Mutating a minibinder against a Pseudomonas YafO family toxin

The target was a type II toxin-antitoxin system YafO family toxin from Pseudomonas.

Target sequence: MLPPYFGREAAYVRPQAAINAGLMHIHIAIPPTVFPEHRPQYDRTCPMGDPNGDAALVYTQGLYEEDRYSLIALLHPDAHARARRREIMDYLARVASRFRDKY

Starting binder sequence: MTLEEEIEEVLREEFRAQGLDPDEEEARNMIEVLKRTVLWALENGKDVKLPGNLFTDVVDVATAERASRTFRFPRRR

Co-folded model of the target and the binder:
Amino acid sequence: MLPPYFGREAAYVRPQAAINAGLMHIHIAIPPTVFPEHRPQYDRTCPMGDPNGDAALVYTQGLYEEDRYSLIALLHPDAHARARRREIMDYLARVASRFRDKY
Amino acid sequence: MTLEEEIEEVLREEFRAQGLDPDEEEARNMIEVLKRTVLWALENGKDVKLPGNLFTDVVDVATAERASRTFRFPRRR
């Protein structure tokens, strides 16, 4: 059911704009990176010391229409470092908020 | 054009818009993973919007919205 390249998913917990916008992310294994299939999804993350193996798909779910999603960005390489940059996260939050204002 | 081909072309256009080569090996891998993700979401009954600027850090949000595309699952099974 779940694709093998999906890793751990979570809401962003900072900055506040990302929280308010319902900004989510899921770790993604982009070839040649592979998550071992025996590893459960919640334990599939990329080490911060390997920027080319560190990818995250940023998305949000509709506020009014739960079956609508926006796939906002693929943060790659160095997804964790990119997520610490306030200007990136504020931008992603604005995209997510506009989507959720409509859906 | 099939839905899969349409999704792939949108993703390839995103690479080209950023001055990147969508036929480079790393780009092909990213496009394939994203394409499979969109198809998987559609198969699970979700509608998916791809705002423009999937592969860069920050742009003007209005520009991203003008480039956006939405895919809807034509339901059966």

All structures and binding effects here are computed estimates that would need confirming by experiment.

Trial 1. In the computational screen, N53D with V59R was predicted to leave binding about unchanged. Binder Asp53 kept the hydrogen bond that asparagine had made to target Tyr91, while Arg59 only grazed that ring, where valine had rested against it. The starting design remained the baseline.

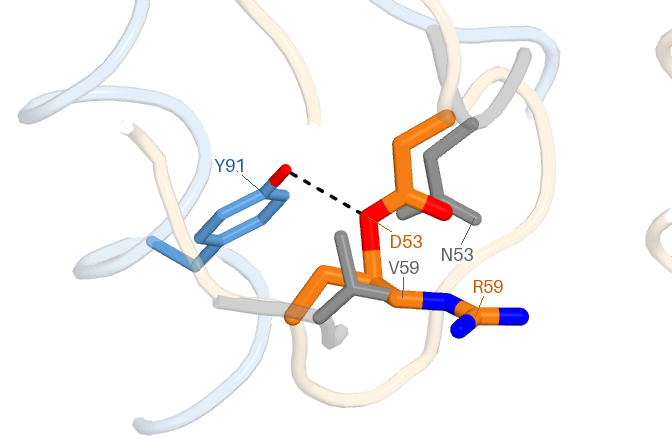
N53D and V59R near target Tyr91, with old side chains gray, new ones orange and target residues blue. Dashes in these pictures mark polar contacts in a single prediction; the text counts only contacts that most of the models share.

Trial 2. The predicted outcome for K49D with G52P was a gain over the baseline. Lys49, in the binder's first strand, had placed a positive charge near target Lys102. Aspartate removed that repulsion, formed a salt bridge with target Arg68 and kept the backbone pairing with Tyr69 and Leu71. Binder Pro52, like glycine, only skimmed target Tyr91. The charge reversal was the likelier cause, though not isolated, and both mutations entered the baseline.

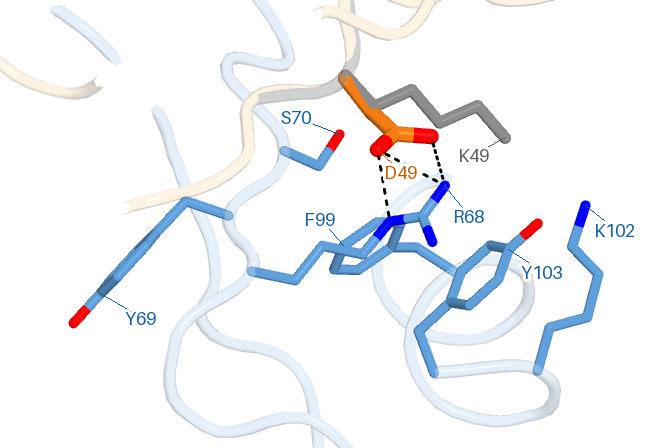
K49D among target Arg68, Tyr69, Ser70, Phe99 and Lys102.

Trial 3. The model suggested that K46P with D47R left affinity far lower than before. Binder Lys46 had formed a salt bridge with target Asp67, and Asp47 had paired its backbone with target Asp67 and Tyr69. Both replacements hardly reached the target, suggesting that this end of the strand had peeled away. Neither was kept.

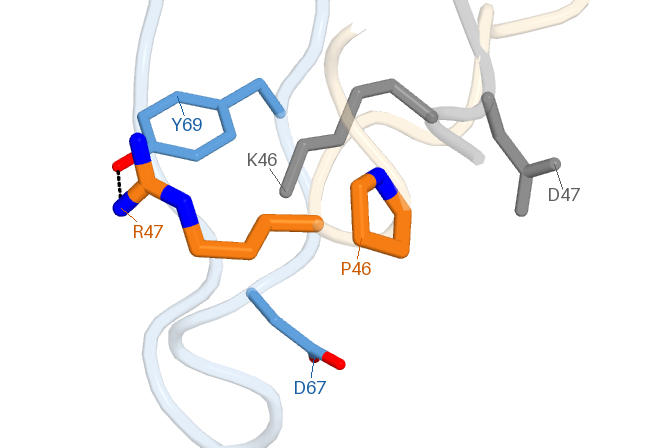
K46P and D47R near target Asp67 and Tyr69, with the old binder laid onto the new pose.

Trial 4. Predicted affinity for G45S with D47P was severely compromised, and the pair was dropped. The variant could not be placed reliably, so its contacts were unknown. Proline lacks a backbone amide hydrogen, which could have spoiled the pairing of binder position 47 with target Asp67 and Tyr69. Replacing the flexible Gly45 may also have strained the preceding loop.

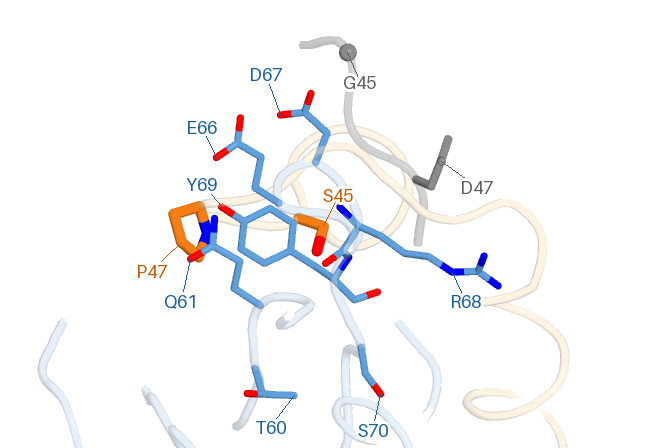
G45S and D47P near target Asp67, Arg68 and Tyr69, with the variant laid onto the earlier pose.

Trial 5. Swapped into the baseline, W40Y with K46N did not appreciably alter predicted binding. In the binder's second helix, Tyr40 still covered target Leu2, Pro3 and Phe6 but lacked tryptophan's hydrogen bond to the Met1 backbone. Binder Asn46 stayed against target Asp67 and Tyr69 without the salt bridge. Both polar interactions seemed dispensable, and the baseline stood.

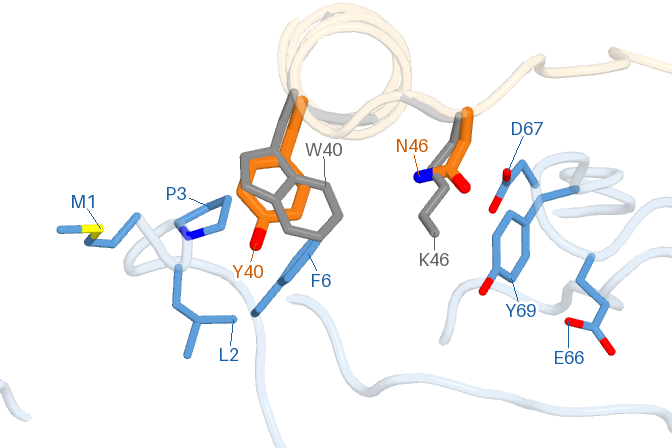
W40Y and K46N with target Met1, Leu2, Pro3, Phe6, Asp67 and Tyr69.

Trial 6. The screen predicted that D49N with T56I would leave binding much the same. Binder Asn49 traded the salt bridge with target Arg68 for a hydrogen bond to Ser70 and preserved the strand pairing. In a binder loop, Ile56 reached target Tyr91, whereas threonine had no lasting contact. Either the effects offset each other or both were small, and neither mutation was adopted.

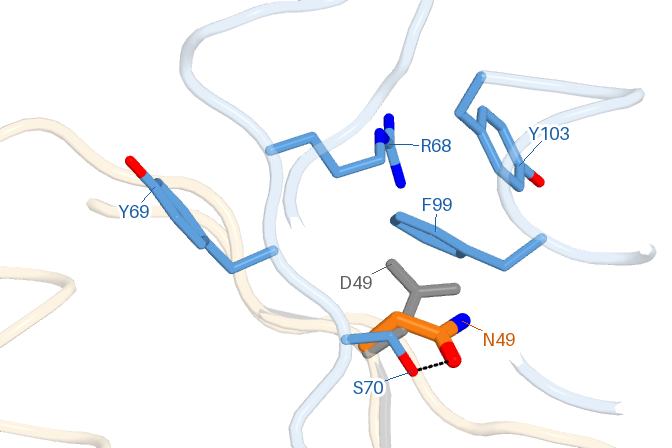
D49N beside target Arg68, Tyr69, Ser70 and Phe99.

Trial 7. Against the baseline, the computed outcome for D49P with A62L was a heavy loss. No trustworthy pose emerged, leaving the explanation tentative. Binder Ala62 had made no consistent target contact, but Asp49 had hydrogen-bonded through its backbone to target Tyr69 and Leu71, a pattern proline cannot fully support. The pair was discarded.

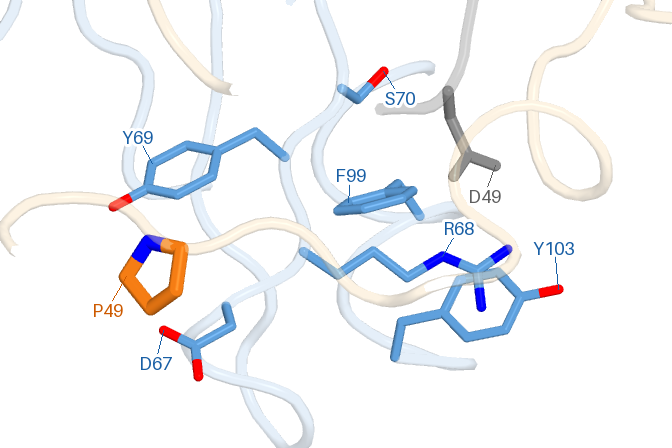
D49P near target Arg68, Tyr69 and Ser70, with the variant laid onto the earlier pose.

Trial 8. According to the model, T37A with F55Q left affinity lower than before. Thr37, in the binder's second helix, had hydrogen-bonded to target Tyr5. Alanine lost that bonding and retained only the contact with Phe6. Binder position 55 stayed at the margin of target Leu74 with either residue. Removing the threonine hydroxyl was a plausible cause, and the baseline was retained.

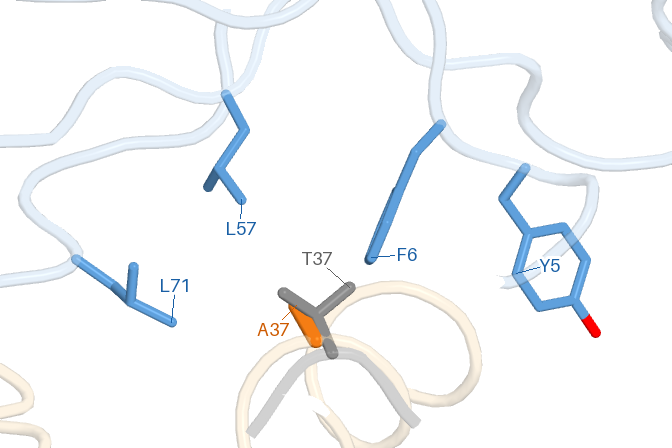
T37A among target Tyr5, Phe6, Leu57 and Leu71.

Trial 9. For M30W with V59F, predicted affinity was badly compromised. Binder Trp30 kept methionine's contacts with target Ile30, Leu74 and His76 and added Ala55, but binder Thr37 lost a hydrogen bond to target Tyr5. Binder Phe59 left target Tyr91, where valine had rested. Since arginine had also loosened that contact without penalty, the bulky rings may instead have shifted the fit. Both were rejected.

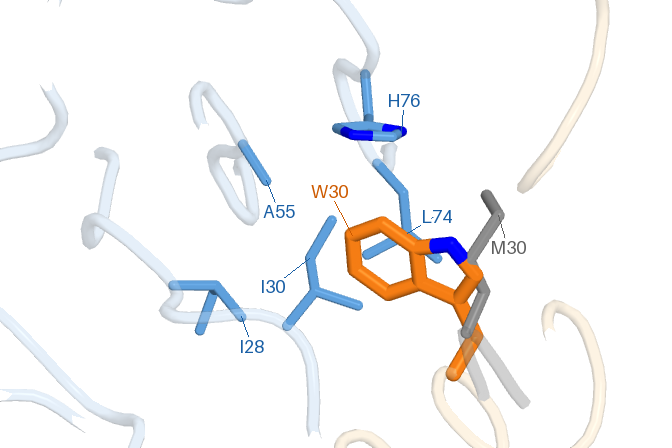
M30W among target Ile28, Ile30, Ala55, Leu74 and His76.

Trial 10. Introducing R36L with R75N made no real difference to modelled binding. Binder Leu36 lay against target Tyr5 as arginine had, suggesting that an aliphatic chain sufficed there. Binder Asn75 gave up only a glancing contact with target Asp67. The baseline stayed as it was.

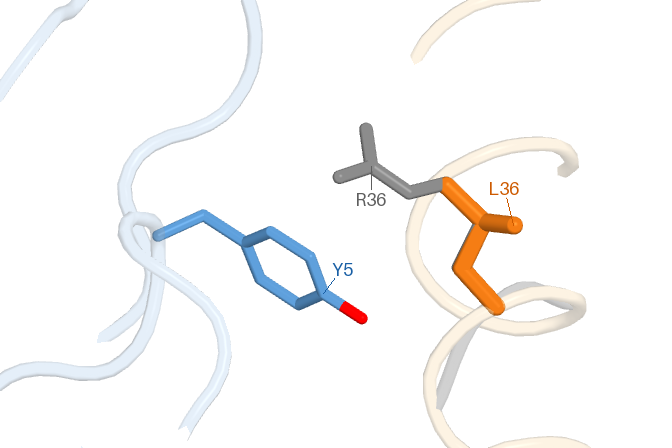
R36L beside target Tyr5.

Trial 11. In the screen, E26M with D49N was predicted to leave binding essentially unchanged, and the pair was not kept. Binder Met26 replaced a hydrogen bond to target His76 with simple packing. Binder Asn49 hydrogen-bonded to target Arg68 in place of the salt bridge. With asparagine tolerated again, avoiding lysine's positive charge may have mattered more than supplying a negative one.

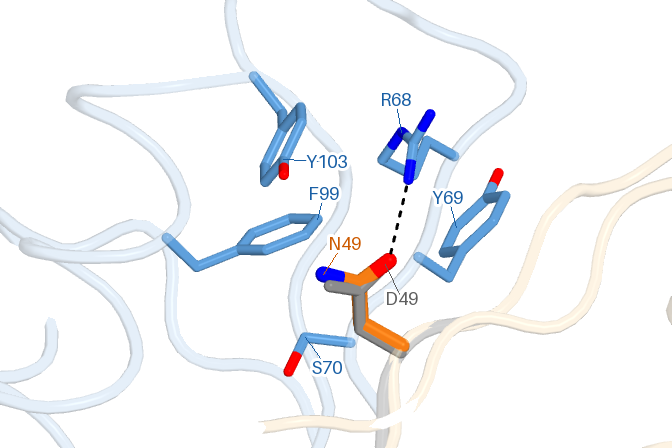
D49N with target Arg68, Tyr69, Ser70 and Phe99.

Trial 12. The modelled outcome for P51V with T70R was a gain relative to the baseline. Binder Pro51 had nestled against target Leu71, Ile72 and Val95. Valine gave up that packing but formed a backbone hydrogen bond with Leu71, probably using the amide hydrogen that proline lacks. Binder Asn53 also began pairing with target Ile72, although binder Leu54 lost its pairing with target Leu74. Binder Arg70 lost threonine's hydrogen bond to target Arg68. The rearranged strand pairing was the likelier benefit, and both mutations were carried forward.

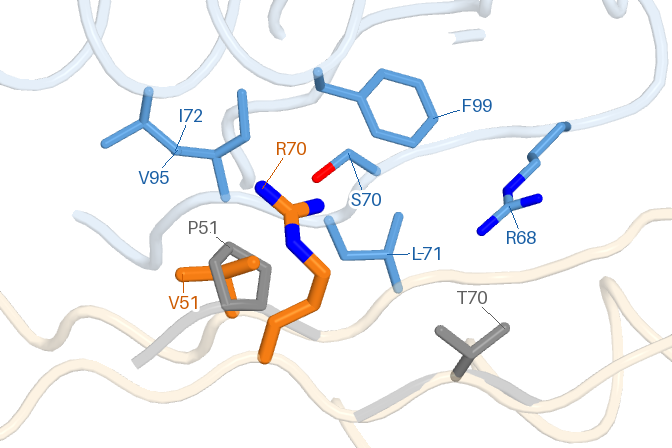
P51V and T70R with target Arg68, Leu71, Ile72 and Val95.

Trial 13. The model put affinity far lower after D47E with D49P. Binder Glu47 kept its backbone pairing and even gained a salt bridge with target Arg68. Binder Pro49, however, lost aspartate's salt bridge and its pairing with target Tyr69 and Leu71, and neighboring Leu50 came away from Leu71. As in trial 7, proline probably interrupted the shared sheet. The pair was set aside.

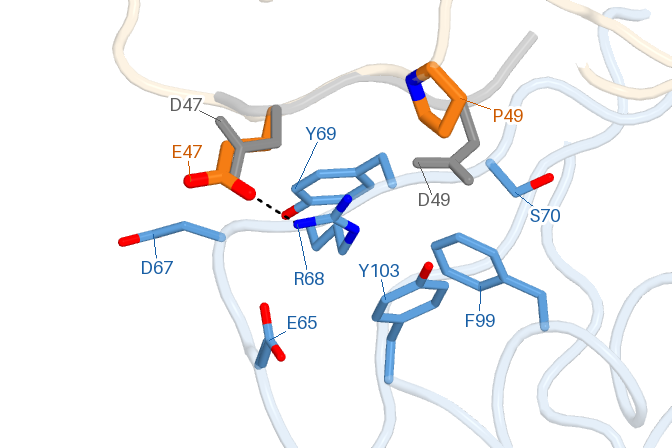
D47E and D49P near target Glu65, Asp67, Arg68 and Tyr69.

Trial 14. Computed affinity for V48Y with V61K was strongly compromised. Binder Tyr48 added target Tyr69 to valine's contact with Leu71, but nearby Lys46 and Asp49 lost some packing. In the binder's third helix, Val61 had sat against target Glu87, Ile88 and Tyr91, and lysine made no lasting contact. Crowding at the strand or charge at a largely nonpolar patch could have been responsible. The baseline held.

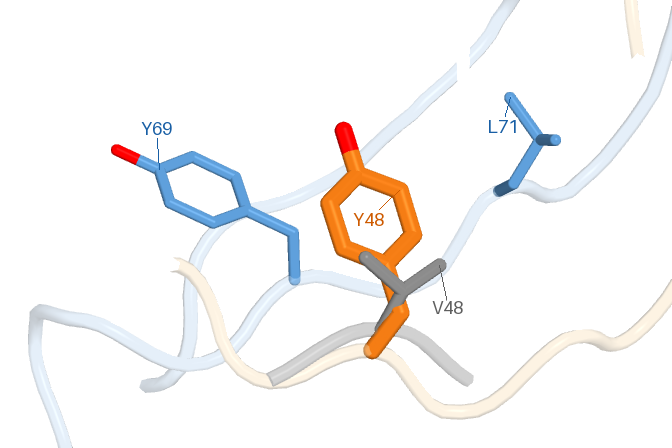
V48Y against target Tyr69 and Leu71.

Trial 15. Placed in the baseline, L50F with E65N impaired predicted binding. Binder Phe50 still met target Leu71, while binder Asn65 lost glutamate's contact with target Tyr91. Elsewhere, binder Phe55 lost its backbone pairing with target Leu74 and His76, and Thr37 lost a hydrogen bond to Tyr5. The larger ring may have displaced the binder, and neither mutation was retained.

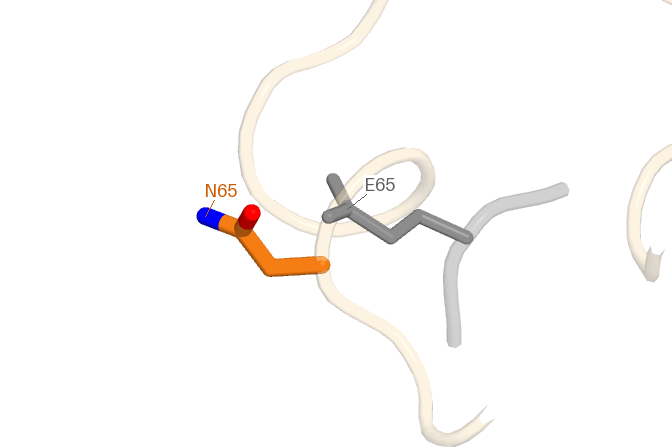
E65N, with the old binder laid onto the new pose and no target residue close enough to draw.

Trial 16. The screen predicted that R36F with T56W would weaken binding. Binder Trp56 spread across target Ala73, Leu75, Ile88, Tyr91 and Leu92, but the backbone hydrogen bond between binder position 56 and target Arg82 disappeared. Binder Asn53 and Phe55 also stopped pairing with target Leu74, and Phe36 lost most of arginine's contact with target Tyr5. The new hydrophobic packing apparently did not repay these losses, so the pair was dropped.

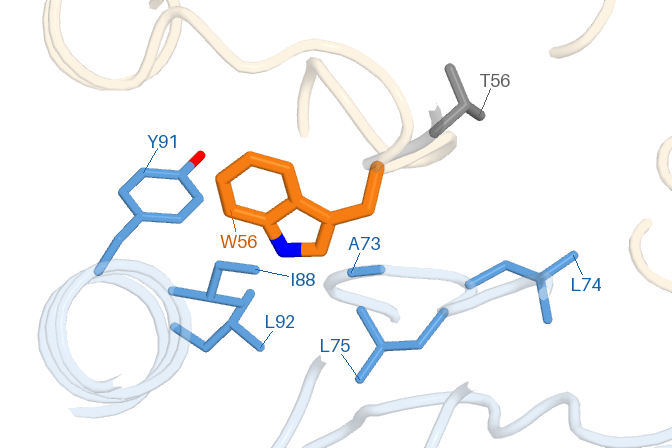
T56W among target Ala73, Leu75, Ile88, Tyr91 and Leu92, with the old binder laid onto the new pose.

Trial 17. Compared with the baseline, the predicted outcome for N29E with L50Y was a loss. Binder Asn29 had hydrogen-bonded to the backbone of target Pro31, whose carbonyl needs a donor that glutamate cannot supply. Binder Tyr50 only brushed target Leu71, where leucine had fitted closely. Either could have contributed, and this was another loss involving an aromatic at position 50. Neither was adopted.

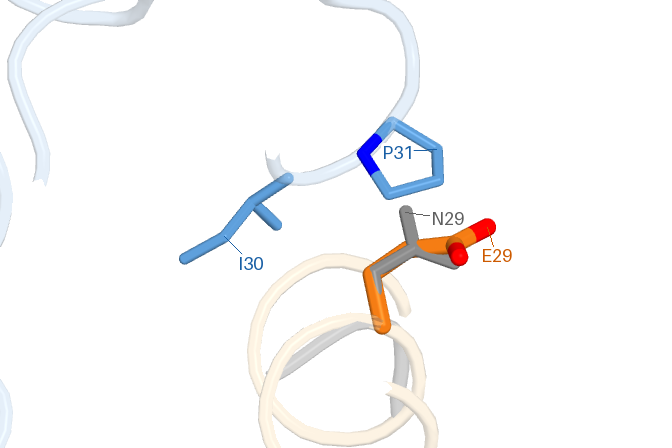
N29E beside target Ile30 and Pro31.

Trial 18. The model suggested that V51M with R75A left affinity higher than before. Binder Met51 kept the backbone hydrogen bond with target Leu71, and its longer side chain reached Val95, recovering a contact that proline had once made. Binder Ala75 gave up a salt bridge with target Asp67, so the added packing seemed the more probable source of the gain. Both mutations joined the baseline.

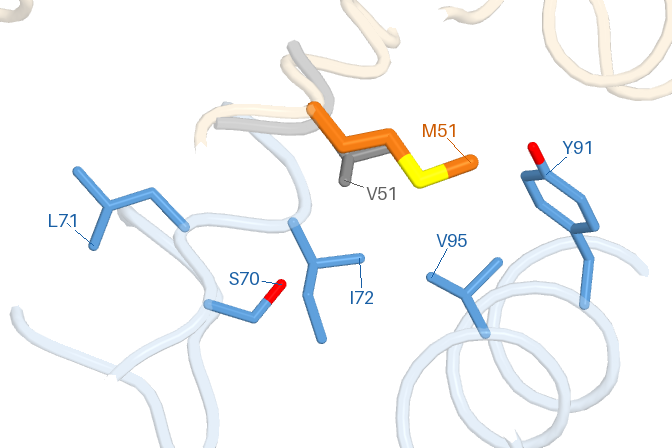
V51M among target Leu71, Ile72, Tyr91 and Val95.

Trial 19. Predicted affinity for D47R with T56V was sharply compromised. Binder Arg47 kept its backbone pairing and formed salt bridges with target Glu65 and Asp67, but it placed a positive charge beside Arg68, and binder Lys46 lost its own bridge to Asp67. Binder Val56 lost the backbone hydrogen bond to target Arg82, and Asn53 its backbone pairing with Ile72. Arginine at 47 had also accompanied a large loss in trial 3, though it was never tested alone. The pair was rejected.

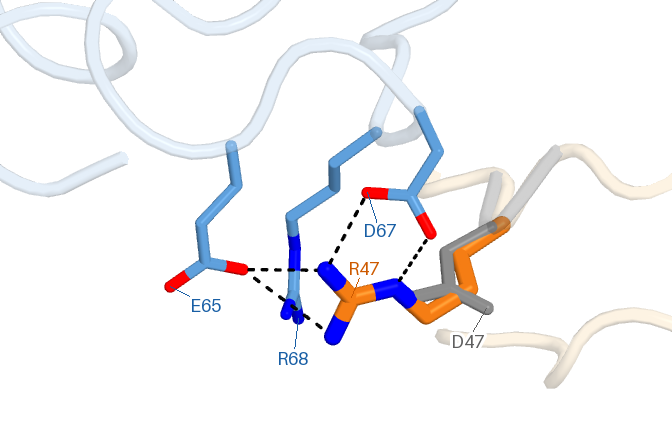
D47R near target Glu65, Asp67 and Arg68.

The best design came from trial 18 and differed from the start by K49D, P51M, G52P, T70R and R75A. It was predicted to bind far better than the starting design, with a confidently modelled interface.

Final binder sequence: MTLEEEIEEVLREEFRAQGLDPDEEEARNMIEVLKRTVLWALENGKDVDLMPNLFTDVVDVATAERASRRFRFPARR

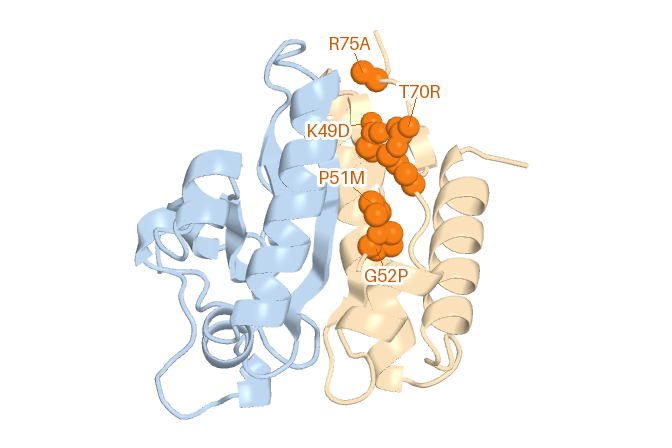
The final complex, with the target pale blue, the binder pale orange and the side chains that differ from the start as orange spheres.

Because mutations came in pairs, preferences at single positions remained inferences. Above all, the predictions favored continuous backbone pairing, from binder positions 47, 49, 51, 53 and 55 to the target stretch between Asp67 and His76. They favored aspartate at 47, aspartate or asparagine at 49 near target Arg68, and methionine at 51 to reach target Val95. Binder Val48 and Leu50 suited target Leu71 as modest aliphatic side chains.

On one flank, the predictions favored hydrogen-bonding side chains at binder Asn29 and Thr37, facing target Pro31 and Tyr5, methionine at 30 against Ile30 and Leu74, and an aromatic at 40 over Leu2, Pro3 and Phe6. On the other, they favored nonpolar Phe55 and Val61 against target Ile88 and Tyr91, with Thr56 and Asp57 engaging Arg82.

They disfavored proline at binder positions 47, 49 and 51, positive charge at 47, 49 and 61, and large aromatics at 30, 48, 50 and 56. Extra packing or salt bridges brought no predicted benefit in variants that also gave up several established contacts along the shared sheet.